Scientist: The target is the alkylated DNA nucleotide flippase Atl1 from Frigoribacterium sp. CG_9.8: MLAVVEAIPPGRVVTYGDVAAAVGSHAARAVGQTLAHYGSELPWWRVIRASGHPAVDHESQALEQFRAESTPLIRSASGVFRVDLPAARWFP

The starting binder is a nanobody, numbered sequentially: QVQLQESGGGLVQPGGSLRLSCAASGSISSAYETGWYRQPPGKQREWVATINRRGTLYYADSVKGRFAISRDNAKNTVYLQMNDLKPEDTAVYYCNALIRGRNSWGQGTQVTVSS

Predicted starting complex, target first:
């Protein structure tokens, strides 16, 4: 799991499900728990929910990283952002 | 928190070369990623190149084959060799280190490619 997350390039993302599939697991929640444990050592913002949203309670931190990396984003009319998943999705 | 200082920028003719250096005030061996970004005149900062803690190299498409990133952990220094420079490479170049989810940035060094 750690090697898959470390390989995600700047400006690209995967979903929790993508990570789970890459390591032969069906449990996207187990991916989230592992990222919470190792998150300070990994580019955790590059792993997002299928909706395009980053980890809950970390949206502003993720946004800072997405802007630094020029990650494609979608803004709603209300100004709320999410990752443009078709444009940013990376396949391991 | 690591302090970063870029050097090696300057004025160069198209087709020329420059080597940028980024000296860190402390160990960068713990950095998840180190790399280079640039801000062209009137444009947003954009990613250029990254070397991760495992030594894997990543490049933006616009610089592949022309730029080479390297790292010397003993000297706490990251380099960007820039070859075959073009006017569109004109920018302020920033060194970046990503340590425990936090970005450290240098002050920037100007690279100008003009005849």
């Amino acid at each position: 799991m750690l090697a898959v997350v470390e390989a995600i390039p700047p400006g690209r993302v995967v979903t929790y499900g993508d990570v789970a599939a890459a390591v032969g697991s069906h449990a996207a929640r187990a991916v989230g728990q592992t990222l919470a444990h190792y998150g300070s050592e990994l580019p955790w913002w590059r792993v997002i929910r299928a909706s395009g949203h980053p980890a809950v309670d970390h949206e502003s931190q993720a946004l800072e990283q997405f802007r630094a990396e020029s990650t494609p984003l979608i803004r709603s009319a209300s100004g709320v952002f999410r990752v443009d998943l078709p444009a940013a999705r990376w396949f391991p | 928190q690591v302090q970063l200082q870029e050097s090696g920028g300057g004025l160069v003719q198209p087709g020329g070369s420059l080597r940028l250096s980024c000296a860190a005030s402390g160990s960068i061996s713990s950095a998840y990623e180190t790399g280079w970004y640039r801000q062209p005149p009137g444009k947003q900062r954009e990613w250029v190149a990254t070397i991760n803690r495992r030594g894997t190299l990543y490049y933006a498409d616009s610089v592949k084959g022309r730029f080479a990133i390297s790292r010397d952990n003993a000297k706490n220094t990251v380099y960007l060799q820039m070859n075959d420079l073009k006017p569109e490479d004109t920018a302020v170049y920033y060194c970046n280190a990503l340590i425990r989810g936090r970005n450290s940035w240098g002050q920037g060094t100007q690279v100008t490619v003009s005849s």

Colleague: All structures and binding changes here are computed predictions, unconfirmed by measurement.

Scientist: The first trial is E33→L + R54→K + R100→N. The binder's E33 and R54 form salt bridges with target R46 and E6 respectively, and its R100 grazes target S40. Is the variant a stronger binder or a weaker one?

Colleague: Much weaker, by prediction. It has no reliable pose, so disturbed salt bridges are only a possible cause.

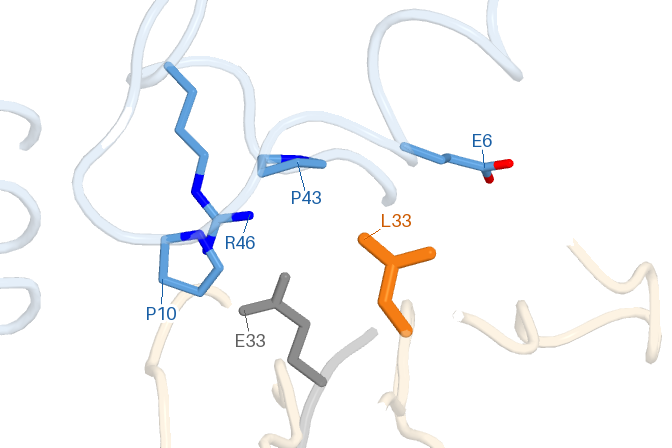
E33→L near target P43 and R46, with the old side chain gray, the new one orange and target residues blue. Dashes in these pictures mark polar contacts in a single prediction; the description keeps to bonds found in a majority of the models.

Scientist: Next is E33→Q + N103→S. E33 in CDR1 pairs with target R46, and N103 in CDR3 hydrogen-bonds to target Q65. Does this bind better?

Colleague: No, predicted binding is far worse, with no dependable pose. Glutamine keeps glutamate's shape without its charge, which may matter beside an arginine.

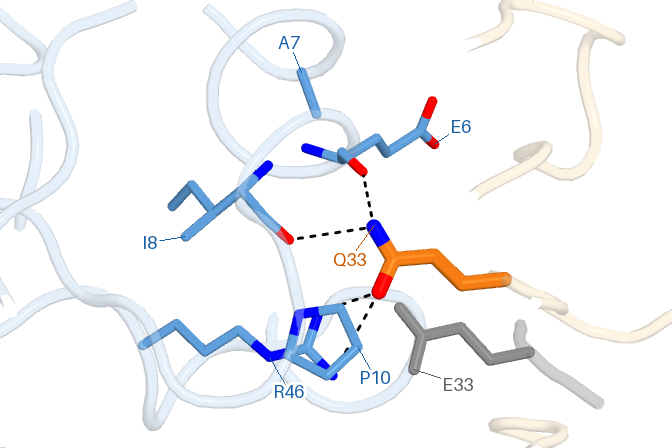
E33→Q with target P10 and R46.

Scientist: In CDR2, Y58 hydrogen-bonds to the target's A7 backbone and rests against its P9. Does Y58→R + R100→P + N103→I, which also alters the contacts with target S40 and Q65, improve recognition?

Colleague: No, predicted recognition worsens. The binder's placement is uncertain, so contacts can't explain why.

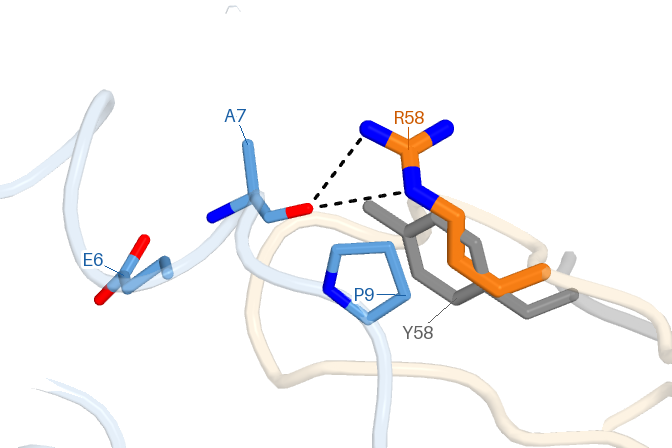
Y58→R with target E6, A7 and P9.

Scientist: R54→L + R100→H replaces the arginines that pair with target E6 and brush target S40. Stronger or weaker?

Colleague: Far weaker in the predictions, with no settled pose. Leucine cannot form the salt bridge, a plausible cost, though neither mutation is tested alone.

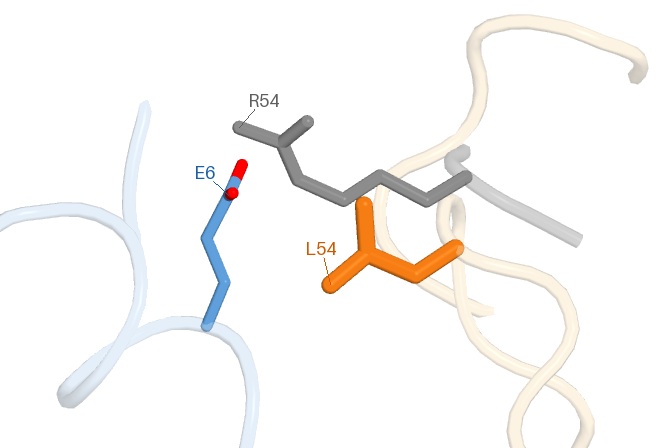
R54→L beside target E6.

Scientist: Binder Y58 touches target A7 and P9, and the backbone of binder G101 hydrogen-bonds to target Q65. Does Y58→D + G101→Y help binding?

Colleague: No, it is expected to bind worse. Without a trustworthy pose, I can only suggest that aspartate is unwelcome near the target's acidic E6, or that tyrosine crowds CDR3.

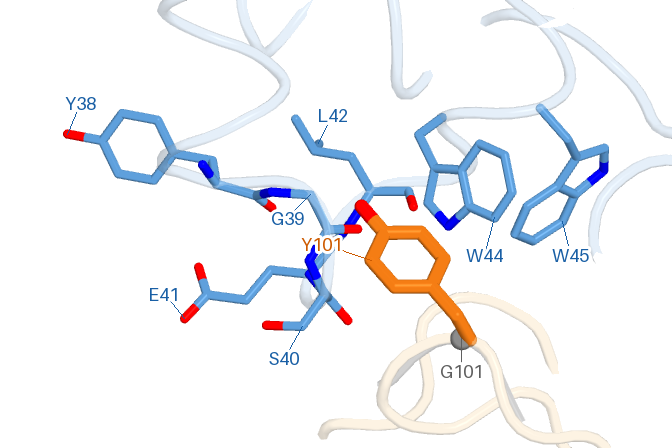
G101→Y laid onto the earlier design's pose, near target S40, W44 and W45.

Scientist: Y32 in CDR1 lies against target E41. Does recognition improve with Y32→A + E33→Q + N103→W, which also replaces the partners of target R46 and Q65?

Colleague: No, computed recognition falls sharply, and no clear pose emerges. Both variants with E33→Q fare badly, but each carries other mutations.

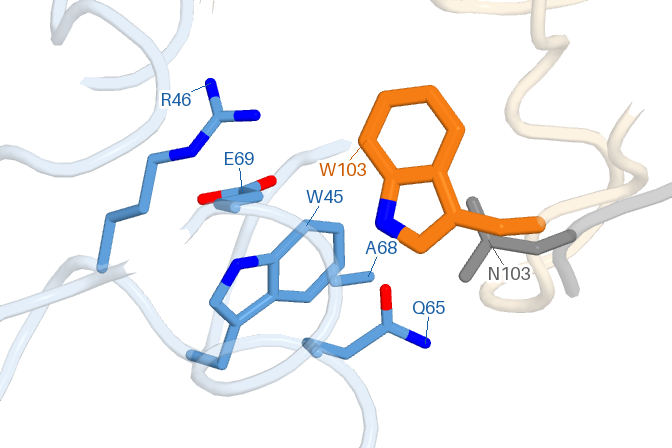
N103→W with target W45, Q65 and A68.

Scientist: R53→G removes a CDR2 salt bridge to target E6. Is that stronger or weaker than the running best?

Colleague: Neither; predicted binding is about equal. G53 makes no lasting contact, while binder Y32 and W105 gain packing against target L42 and A68. That bridge seems dispensable, perhaps because binder R54 also pairs with E6. The mutation isn't kept.

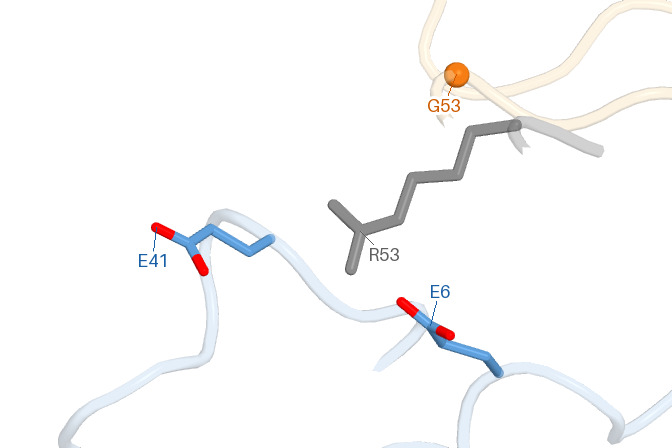
R53→G with target E6 and E41.

Scientist: Y32→G + E33→D + R100→K changes the residues meeting target E41, R46 and, faintly, S40. Does binding go up?

Colleague: No, modelled binding drops, and the pose is unresolved. The charges are preserved, so aspartate's shorter reach or glycine's flexibility might be responsible.

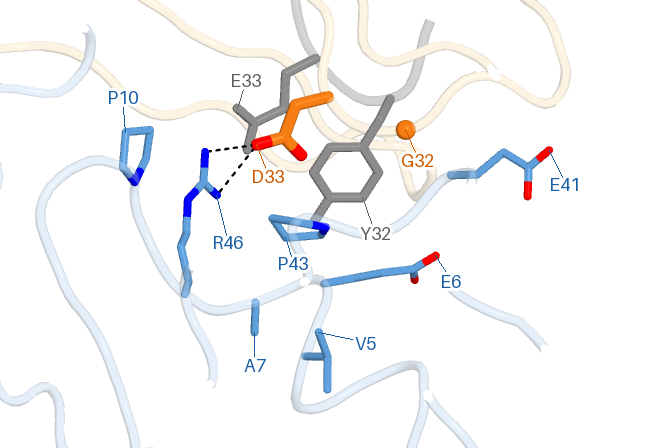
Y32→G + E33→D with target E41, P43 and R46.

Scientist: Y58→W + N103→S replaces side chains that hydrogen-bond to the target's A7 backbone and Q65. Is recognition improved?

Colleague: No, it is predicted to stay about the same, so the starting design remains the running best. W58 lies across target A7, P9 and P10, and S103 still bonds to Q65. Broader packing may offset the lost tyrosine bond.

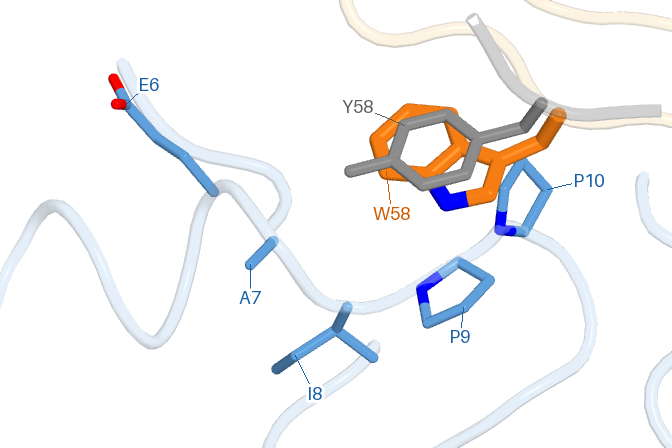
Y58→W with target A7, P9 and P10.

Scientist: With Y32→H + N103→L, the old residues pack against target E41 and bond to target Q65. A stronger binder or a weaker one?

Colleague: A weaker one, as modelled, with no convincing pose. Leucine's side chain cannot hydrogen-bond as asparagine and serine do, though histidine may share the blame.

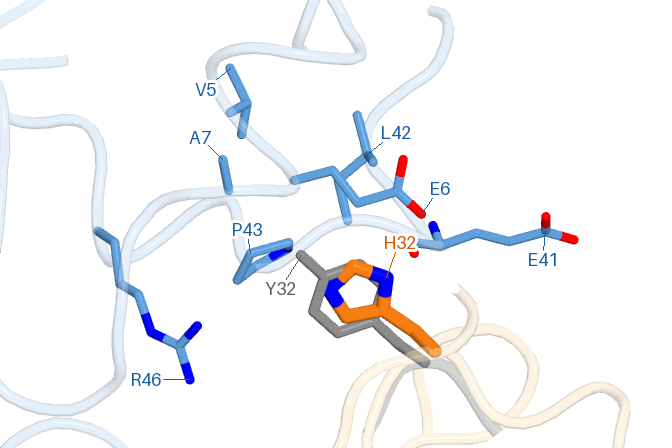
Y32→H with target E41, L42 and P43.

Scientist: Y58→L replaces the tyrosine that bonds to the target's A7 backbone and leans on its P9. Does it bind better?

Colleague: Yes, predicted binding rises greatly, making this the running best. L58 simply packs against target A7. The hydrogen bond appears unnecessary, and a smaller hydrophobic side chain may fit better, though that contact hardly explains so large a gain.

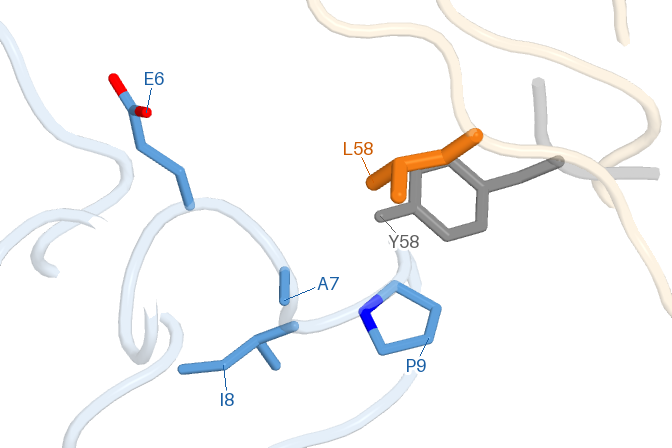
Y58→L with target A7, I8 and P9.

Scientist: Binder Y32 now packs along target S40, E41 and L42 and bonds to their backbone, while G101's backbone bonds to target Q65. Does adding Y32→S + G101→S improve recognition?

Colleague: Yes, computed recognition improves, and both are carried forward. S32 only grazes E41, while S101 keeps the backbone bond and adds a hydrogen bond to target W44. Elsewhere, binder N52 bonds to the target's E6 backbone, and binder Q44 and R54 meet target S70 and A3. The bond to W44 may help, but neither serine is tested alone.

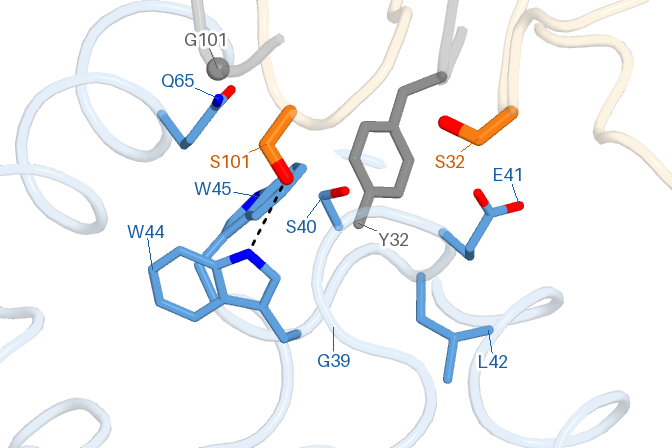
Y32→S + G101→S with target E41, W44 and Q65.

Scientist: Here binder L58 lightly touches target E6 through P9, and S101 bonds to target W44 and Q65. Is L58→W + S101→G stronger or weaker than the running best?

Colleague: Weaker, by prediction. W58 covers target A7, P9 and P10, and G101's backbone bonds to target S40 and Q65, but the W44 bond disappears. Framework contacts shift too: binder Y37, W47 and T50 gain packing, while Q44 and R45 lose their hold around target A68 and S70. Either mutation might seat the binder less favorably.

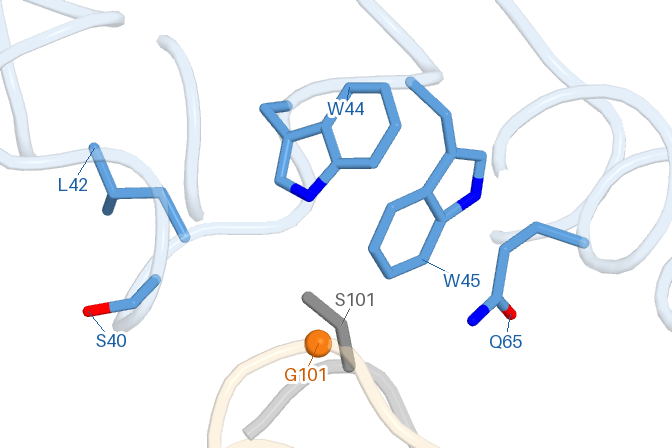
S101→G with target S40, W44 and Q65.

Scientist: Binder E33 pairs with target R46, R100 skims target S40, and S101 bonds to target W44 and Q65. Does E33→W + R100→Y + S101→Y bind better?

Colleague: No, it is expected to bind far worse. Three aromatic rings may overcrowd the interface, but there is no reliable pose to check.

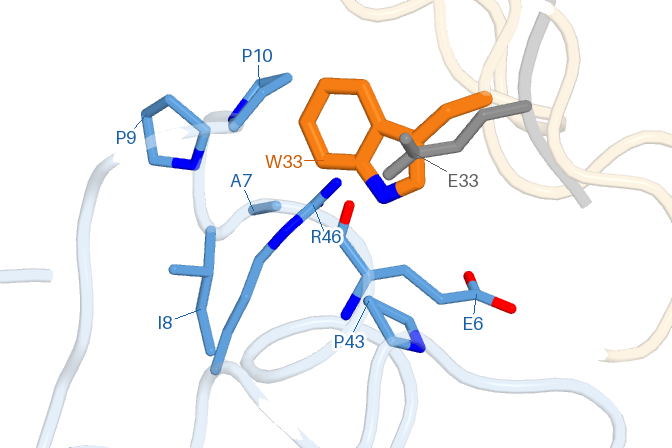
E33→W with target P10, P43 and R46.

Scientist: Next is E33→I + N52→Y + L98→N. The old residues respectively pair with the target's R46, bond to its E6 backbone and rest on its W45. Does recognition improve?

Colleague: Yes, predicted recognition improves, and this becomes the running best. I33 packs against target P43 and W45. Y52 keeps the backbone bond, lies against target E6 and P43, and hydrogen-bonds to R46. N98 in CDR3 bonds to target Q65. Among other shifts, binder S32 and T56 gain bonds to target S40 and E6, while R53 gives up its E6 bridge. So E33's salt bridge is replaceable, perhaps because tyrosine gives R46 another partner.

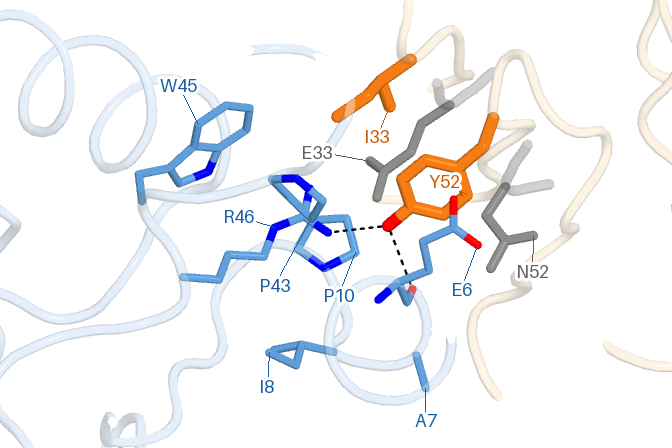
N52→Y + E33→I with target E6, P43, W45 and R46.

Scientist: Y52→N reverts the CDR2 residue touching target E6, P43 and R46. Stronger or weaker?

Colleague: Weaker, as computed, so tyrosine stays. N52 scarcely reaches E6. Binder I33 loses its packing on target P43 and W45, and T56 its bond to E6, although binder R45 regains a bond to target S70. This isolates tyrosine's value in this background, and suggests it also holds its neighbors in place.

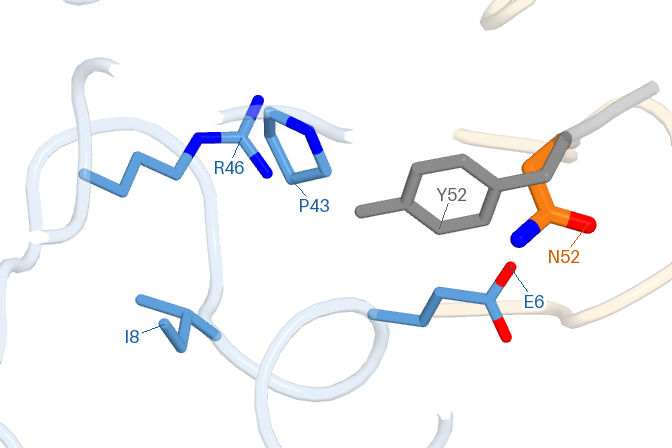
Y52→N with target E6, P43 and R46.

Scientist: Which design is best overall?

Colleague: The one carrying Y32→S + E33→I + N52→Y + Y58→L + L98→N + G101→S, predicted to bind far better than the start, with a confidently modelled interface: QVQLQESGGGLVQPGGSLRLSCAASGSISSASITGWYRQPPGKQREWVATIYRRGTLLYADSVKGRFAISRDNAKNTVYLQMNDLKPEDTAVYYCNANIRSRNSWGQGTQVTVSS

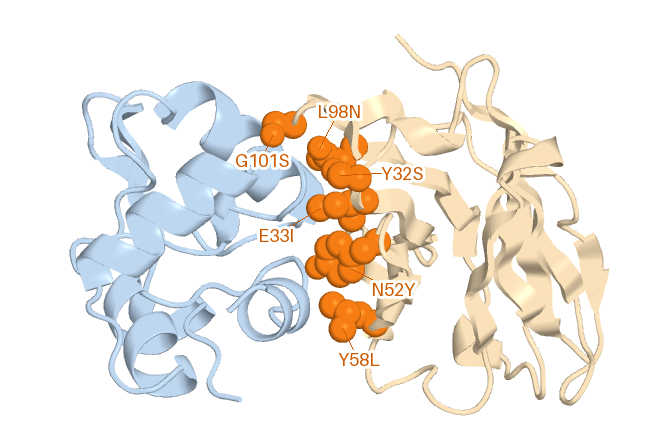
The final complex, with the target pale blue, the binder pale orange and side chains that differ from the start as orange spheres.

Scientist: What does this target want from a binder?

Colleague: The predictions most clearly favor leucine at binder position 58, against target A7, and tyrosine at 52, whose ring and hydroxyl can serve target E6, P43 and R46. Single mutations support both.

With less certain individual credit, they favor hydrophobic isoleucine at 33 against target P43 and W45, small polar serines at 32 and 101 near target S40 and W44, and hydrogen-bonding side chains at 98 and 103 for target Q65. The best design also keeps R54 paired with target E6, and framework W47 and W105 against the target's P9, P10 and A68.

They disfavor replacing E33 without another partner for target R46, as well as changing R54, placing a charge at 58, or putting bulky side chains at 101 or 103. Those warnings all come from combined mutations, so each is tentative.